Researcher: This site asks a binder to do several kinds of chemistry at once. Greasy side chains lie along helices, an exposed strand edge offers its backbone, and acidic and basic groups sit close by. A binder has to cover the grease without stranding the charges. The target is a bacterial DUF3887 domain-containing protein, and the binder is a 64-residue minibinder.

Target sequence: MRKIIFVLLWLIPQFSLAGELQTTKEAKELSENIVGYFIKADFKKGLELAKPFWPLPEVEIDGLANQIATQWPVVQQRFGKATGKEFVREESIGKSFVRYYYLHKFENHSLLWRFTFYKPLNTWKINGIQYIDDFDYLFESRN
Starting binder: RRRRRRRRPLVTVFPPQPDPGGDRYYYKKKTIYYDEDGNVVDIEIRTIYTDSSEPRISIELRND

Where does the starting design sit?

Modeller: Binder strand 1, around Leu10 to Phe14, lies on target helix residues such as Leu64, Gln67 and Gln71. Binder strand 4, around Ser58 to Arg62, runs beside the target strand from Ile126 to Ile132. The loop before strand 4 sits near the target's Asp133 and Asp134. Everything here, structures and outcomes alike, is inferred from a structure prediction model's interface score, not measured.

Researcher: Take F14W/S58G first. What do the old residues touch?

Modeller: Phe14, on strand 1, only grazes target Thr70 and Gln71. Ser58, on strand 4, rests against target Ile132. The variant comes out ahead in the prediction and becomes the running best. Trp14 now lies against target Thr70, Gln71 and Val74, while Gly58 makes only light contact. The larger aromatic ring probably covers more surface, but the two changes came together, so the gain can't be divided between them.

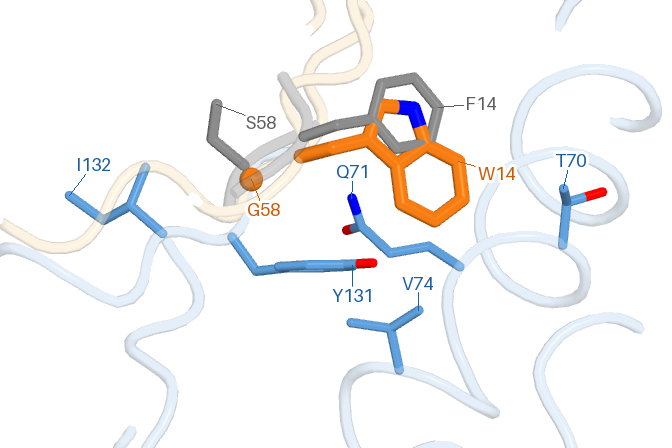
F14W and S58G near target Thr70, Gln71, Val74, Tyr131 and Ile132, with the old side chains gray, the new ones orange and the target's residues blue. Dashes in these pictures mark polar contacts in a single prediction; the description keeps to bonds found in a majority of the models.

Researcher: Next is I57M, in the loop before strand 4. Ile57 touches target Gln71, Phe79 and Asp133, and its backbone hydrogen-bonds to Asp133.

Modeller: This single change also comes out ahead, and Met57 is carried forward. The backbone bonds to target Asp133 stay, and the side chain now reaches target Val75 as well as Gln71 and Phe79. Met is long, flexible and greasy, which likely suits this hydrophobic patch.

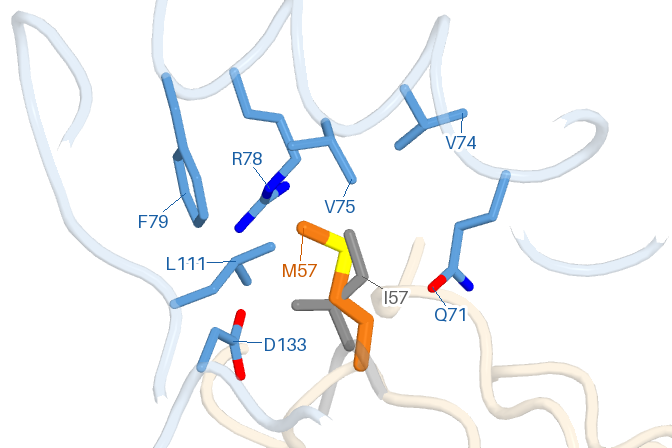
I57M beside target Gln71, Val74, Val75, Arg78, Phe79, Leu111 and Asp133.

Researcher: What about E54K? Glu54 is in the same loop, with no steady contact to the target.

Modeller: It comes out level with the running best, which stays as it is. Lys54 just grazes target Asp134. Its positive charge suits an acidic neighbour, but so light a touch may be too little to matter.

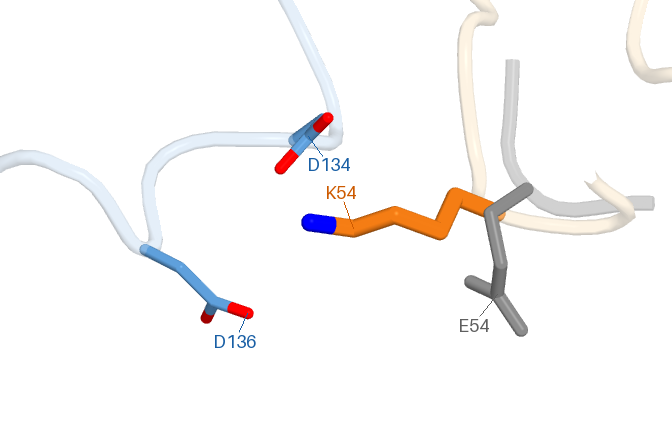
E54K near target Asp134 and Asp136.

Researcher: Then E36K/I59V. Glu36 is a loop residue that brushes target Pro57. Ile59, in the middle of strand 4, packs against target Gln67, Ile68, Gln71 and Tyr131.

Modeller: Again there is no real difference, and the running best is kept. Lys36 brushes Pro57 just as Glu36 did. Val59 gives up Gln71, picks up target Leu64 and keeps its backbone pairing with Tyr131. Val and Ile are both branched and greasy, so they may be close to interchangeable here.

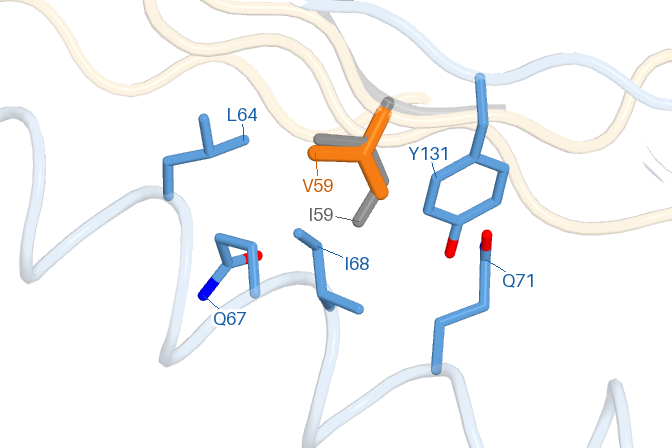
I59V beside target Leu64, Gln67, Ile68, Gln71 and Tyr131.

Researcher: E60V is one residue along strand 4. What is Glu60 doing?

Modeller: It forms a salt bridge with target Arg114 and lies against target Gln130. The variant comes out far behind in the prediction, so Glu60 stays. Val60 still lies against Gln130 but has no charge to offer Arg114. Losing that charge pairing is the likeliest reason, since this is the only change.

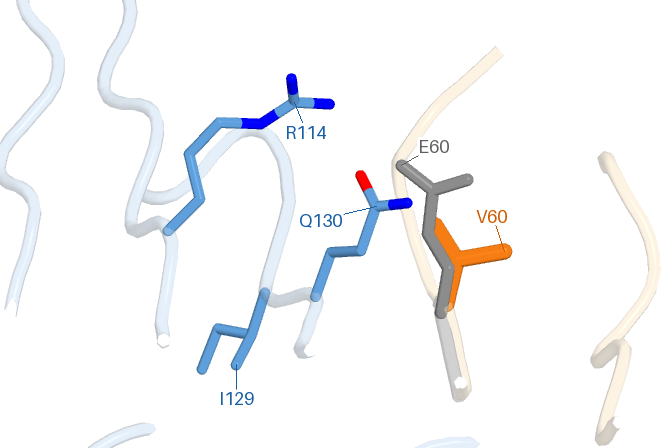
E60V near target Arg114, Ile129 and Gln130.

Researcher: Now E54K/I59V, which pairs two changes already seen. Glu54 still has no steady contact, and Ile59 is packed as before.

Modeller: The result is a tie, and neither change is carried forward. Lys54 now forms a salt bridge with target Asp134, and Val59 settles much as it did earlier. Meanwhile the salt bridge to target Glu60 passes from binder Arg7 to binder Arg8. The new charge pair looks favourable, yet the contacts don't say why it brings no gain.

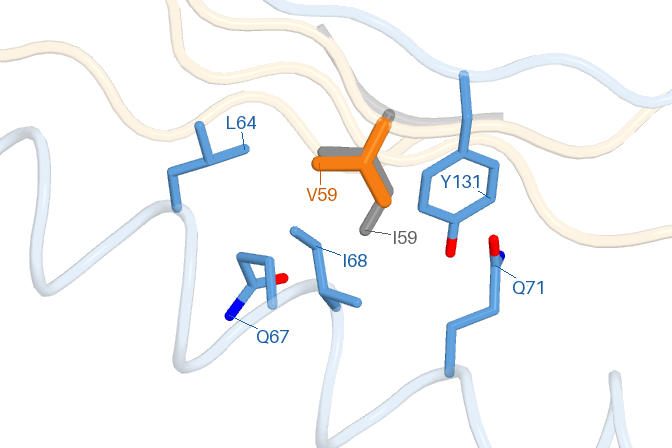
I59V, from the variant that also carries E54K, beside target Leu64, Gln67, Ile68, Gln71 and Tyr131.

Researcher: I59L/E60K/L61K/N63Q rewrites much of strand 4 and the loop after it. What is at stake?

Modeller: Ile59 and Glu60 hold the contacts already described. Leu61 packs into target Trp54, Leu56, Glu60 and Leu64, and its backbone pairs with Ile129. Asn63 hydrogen-bonds to target Trp54, Asn127 and the backbone of Ile126. The variant falls far behind, and the running best is unchanged. The model no longer places the binder with confidence, so there are no new contacts to read. Putting Lys where Glu60 faced Arg114, and another Lys in a greasy spot, are both plausible faults, but the four changes can't be separated.

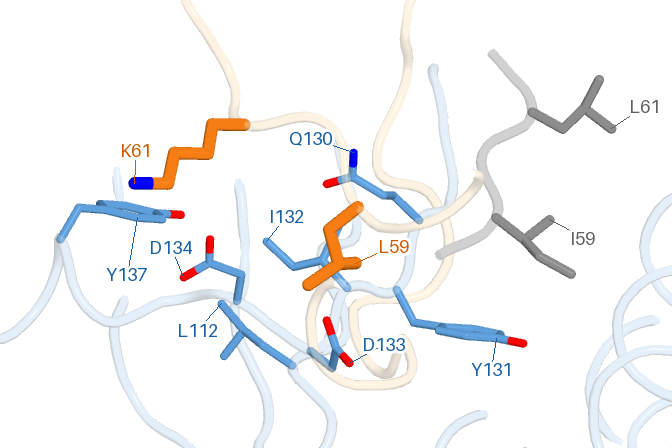
I59L and L61K, laid onto the earlier design's pose, near target Leu112, Gln130, Tyr131, Ile132, Asp133, Asp134 and Tyr137.

Researcher: R7L/L61V is next. Arg7, in the loop at the start of the binder, has a salt bridge with target Glu60, and Leu61 sits in its greasy spot.

Modeller: It comes out far behind, and both original residues remain. Here too the model finds no placement it trusts. Leu7 loses a charge that faced an acid, and Val61 is smaller than Leu. Either could contribute.

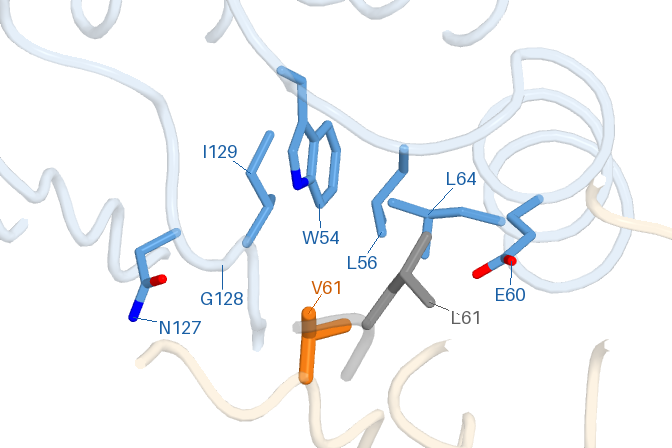
L61V, laid onto the earlier design's pose, near target Trp54, Leu56, Glu60, Leu64, Asn127, Gly128 and Ile129.

Researcher: W14M changes only the strand 1 aromatic, which lies against target Thr70, Gln71 and Val74. Does another large greasy side chain do the same job?

Modeller: Not in this prediction, where it comes out far behind. Trp14 stays. Met14 only skims target Gln71, and nearby Thr12 loses its hydrogen bond to target Gln67. The broad, flat Trp ring seems to cover this surface in a way that slimmer Met does not.

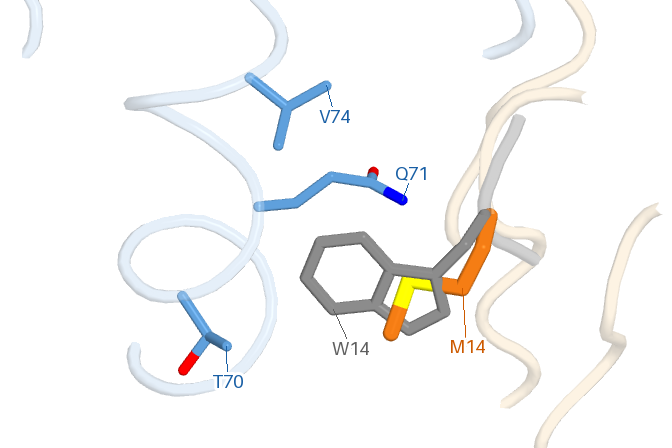
W14M beside target Thr70, Gln71 and Val74.

Researcher: L10V/P15E/E36D/E60D spreads across the binder. Leu10 packs on target Gly63, Leu64 and Gln67, and Pro15 on Val74 and Arg78. Glu36 brushes Pro57, and Glu60 pairs with Arg114.

Modeller: This one lands far behind the running best, which is kept. The binder has no trustworthy placement, so the contacts explain little. L10V and E60D both shorten side chains that were in contact, which may hurt, but no single change can be blamed.

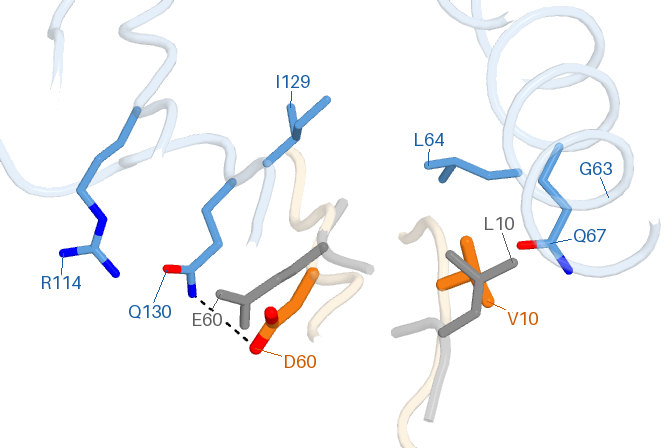
L10V and E60D near target Gly63, Leu64, Gln67, Arg114, Ile129 and Gln130.

Researcher: L61F tests position 61 alone, replacing the Leu that packs on target Trp54, Leu56, Glu60 and Leu64.

Modeller: The prediction puts it far behind, so Leu61 stays. Phe61 still meets Trp54, Leu56 and Glu60, but it loses Leu64 and the backbone pairing with Ile129. The bulkier ring probably fits poorly in a space that suits Leu.

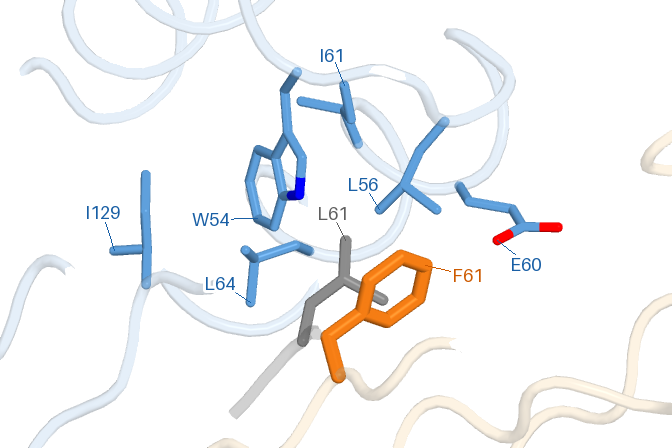
L61F beside target Trp54, Leu56, Glu60, Ile61, Leu64 and Ile129.

Researcher: And R7L/I59V? Arg7 bridges to target Glu60, and Ile59 packs on Gln67, Ile68, Gln71 and Tyr131.

Modeller: Far behind again, with nothing carried forward and no confident placement. I59V came out level in both earlier pairings, so suspicion falls on R7L and its lost positive charge. R7L has not been tried alone, so that remains a suspicion.

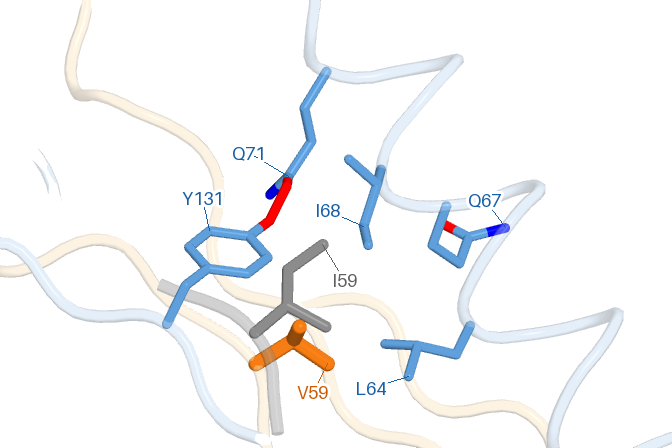
I59V, from the variant that also carries R7L, near target Leu64, Gln67, Ile68, Gln71 and Tyr131.

Researcher: R7K/V13Q/G38H/G58Q keeps the charge at position 7. What do the other old residues do?

Modeller: Val13 hydrogen-bonds to target Gln71 through its backbone, Gly38 grazes Pro57, Val59 and Glu60, and Gly58 lightly touches Gln71, Tyr131 and Ile132. The variant comes out far behind, and the running best stands. Lys7 only brushes target Glu60, while His38 gains a hydrogen bond to it. Gln13 keeps the backbone bond, and Gln58 packs on Ile132. Most contacts survive or grow, so they don't explain the drop.

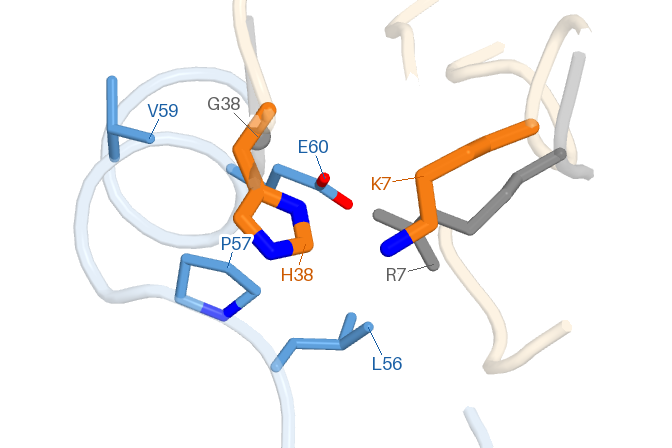
G38H and R7K near target Leu56, Pro57, Val59 and Glu60.

Researcher: M57Y/R62Y brings in two aromatics. Met57 covers target Gln71, Val75 and Phe79, and Arg62 grazes Asn127 and Gly128.

Modeller: The pair comes out far behind, and neither Tyr is kept. Tyr57 does meet target Val74, Val75, Phe79 and Leu111, and its backbone still bonds to Asp133. Tyr62 hydrogen-bonds to target Arg114, while binder Glu60 loses its salt bridge to that same Arg. Trading a charge pair for a neutral contact may be costly, though Tyr57 could also be at fault.

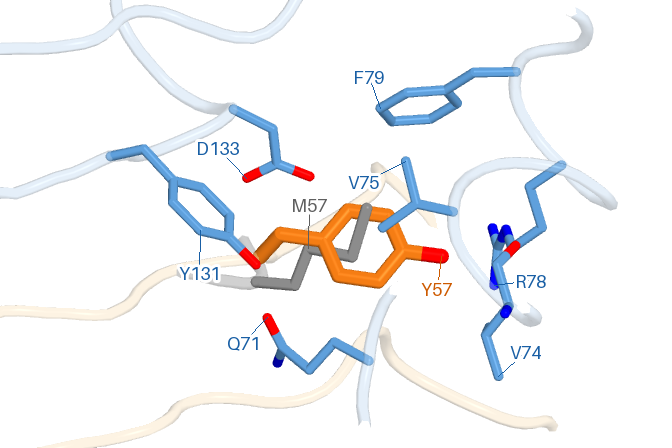
M57Y beside target Gln71, Val74, Val75, Arg78, Phe79, Tyr131 and Asp133.

Researcher: I59S puts a small polar side chain at the centre of strand 4, where Ile59 packs on target Gln67, Ile68, Gln71 and Tyr131.

Modeller: It drops far behind, and Ile59 is retained. Ser59 keeps its backbone pairing and its contact with Tyr131 but no longer reaches Gln67, Ile68 or Gln71. Ser is probably too small and too polar to fill this greasy spot.

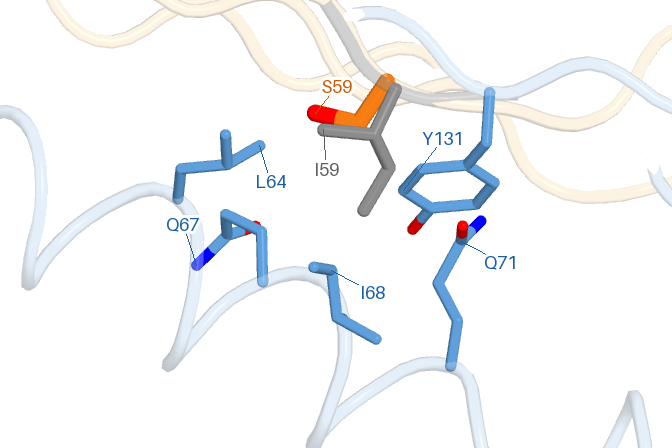
I59S near target Leu64, Gln67, Ile68, Gln71 and Tyr131.

Researcher: E54K/P55S/R56K/I59V reworks the loop beside the acids. Glu54 and Pro55 have no steady contact, Arg56 has a salt bridge with target Asp134, and Ile59 is packed as before.

Modeller: This variant comes out ahead, and all four changes go into the running best. Lys54 forms salt bridges with target Asp134 and Asp136, Ser55 hydrogen-bonds to Asp133, and Lys56 lies against Asp134. Val59 packs on Leu64, Gln67, Ile68 and Tyr131. Arg7 loses its bridge to target Glu60. Positive and polar side chains plausibly suit this acidic corner. Since E54K/I59V alone came out level, the gain seems to need P55S, R56K or both.

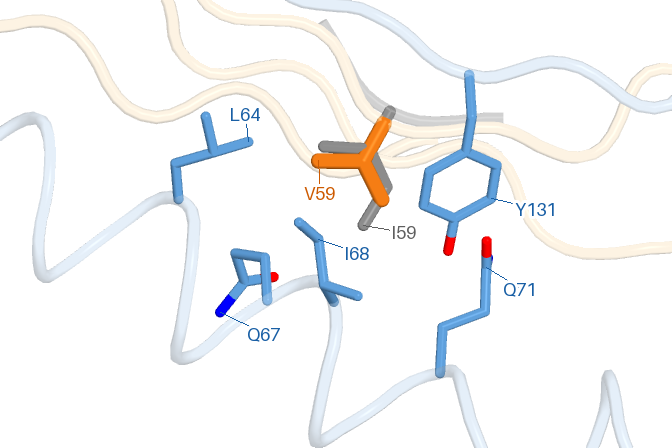
I59V, from the variant that also carries E54K, P55S and R56K, near target Leu64, Gln67, Ile68, Gln71 and Tyr131.

Researcher: M57T goes back to position 57, where Met covers target Gln71, Val75 and Phe79.

Modeller: The prediction places it far behind, so Met57 remains. Thr57 keeps the backbone bonds to target Asp133 and adds one from its side chain, but it now packs on Tyr131 and leaves Gln71, Val75 and Phe79. Trp14 also loses Thr70 and Val74. The extra polar bond apparently doesn't make up for the lost greasy cover.

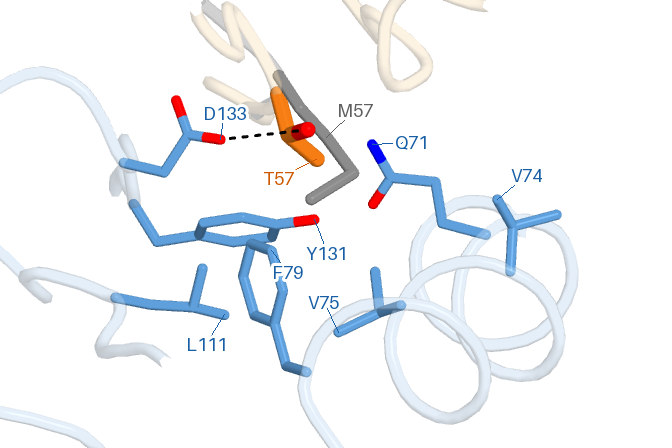
M57T beside target Gln71, Val74, Val75, Phe79, Leu111, Tyr131 and Asp133.

Researcher: P15Y/D35R/E36Y/G38W puts larger side chains into loops. Pro15 packs on target Val74 and Arg78, while Asp35, Glu36 and Gly38 only graze the region from Pro57 to Glu60.

Modeller: It comes out far behind, and the running best is untouched. The model can't place this binder with confidence. So much added bulk may not fit, but the changes are bundled and no contacts are left to test the idea.

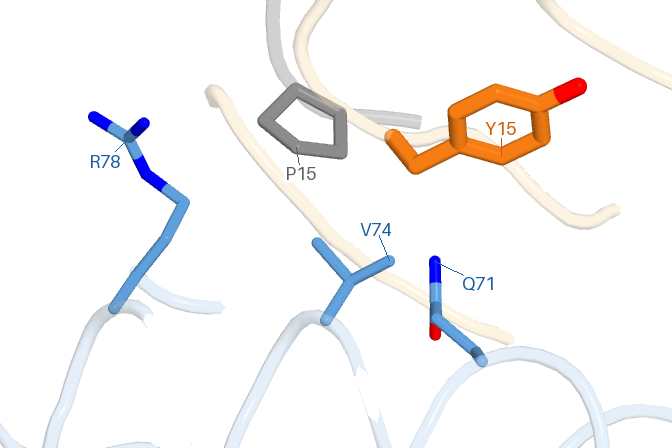
P15Y near target Gln71, Val74 and Arg78.

Researcher: W14F/G58S restores the starting residues at those positions, now within the updated design. Trp14 lies on Thr70, Gln71 and Val74, and Gly58 has only light contacts.

Modeller: It comes out far behind, so Trp14 and Gly58 stay. Phe14 merely grazes Thr70 and Gln71, while Ser58 packs on Ile132. Lys56 also loses target Asp134, and Val59 loses Ile68. The smaller ring likely covers less, but Ser58 may share the blame.

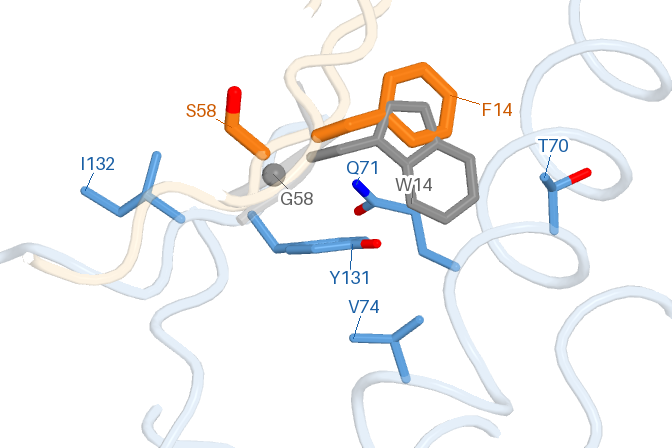
W14F and G58S near target Thr70, Gln71, Val74, Tyr131 and Ile132.

Researcher: So which design is the overall best?

Modeller: It is the one carrying F14W, S58G, I57M, E54K, P55S, R56K and I59V. It comes out far ahead of the starting design in the prediction, with a confidently modelled interface. Whether it binds in reality is unknown.

Final binder: RRRRRRRRPLVTVWPPQPDPGGDRYYYKKKTIYYDEDGNVVDIEIRTIYTDSSKSKMGVELRND

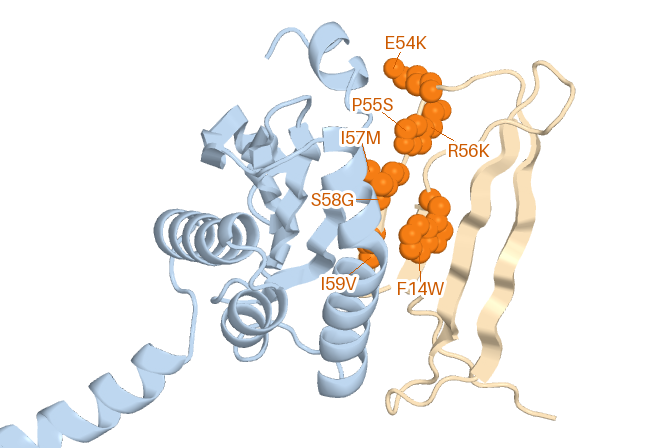
The whole final complex, with the target pale blue, the binder pale orange and the side chains that differ from the start as orange spheres.

Researcher: What does this target want from a binder?

Modeller: The predictions favor a broad aromatic at position 14, over target Thr70, Gln71 and Val74. Met there falls far behind by itself, and Phe does so alongside G58S. Position 57 favors long, flexible Met against Gln71, Val75 and Phe79. Ile is weaker in the prediction and Thr much weaker, while Tyr was tried only with R62Y.

Along strand 4, position 59 wants a branched greasy side chain. Val and Ile look similar, and Ser is a poor substitute. Position 60 wants Glu, facing target Arg114, and losing its charge to Val is costly. Position 61 wants Leu, since Phe alone does badly and Val and Lys were tried only in bundles.

Near target Asp133, Asp134 and Asp136, Lys54, Ser55 and Lys56 work as a set, though E54K alone adds nothing clear. Asn63 is worth keeping for its hydrogen bonds, although its one replacement came among other changes. Arg7 also deserves caution: every variant that changes it does badly, but always with other changes, and its salt bridge is absent from the final design.

What to avoid is small or polar side chains over the grease, the loss of the negative charge facing Arg114, and many changes at once in the loops, where a failure teaches little.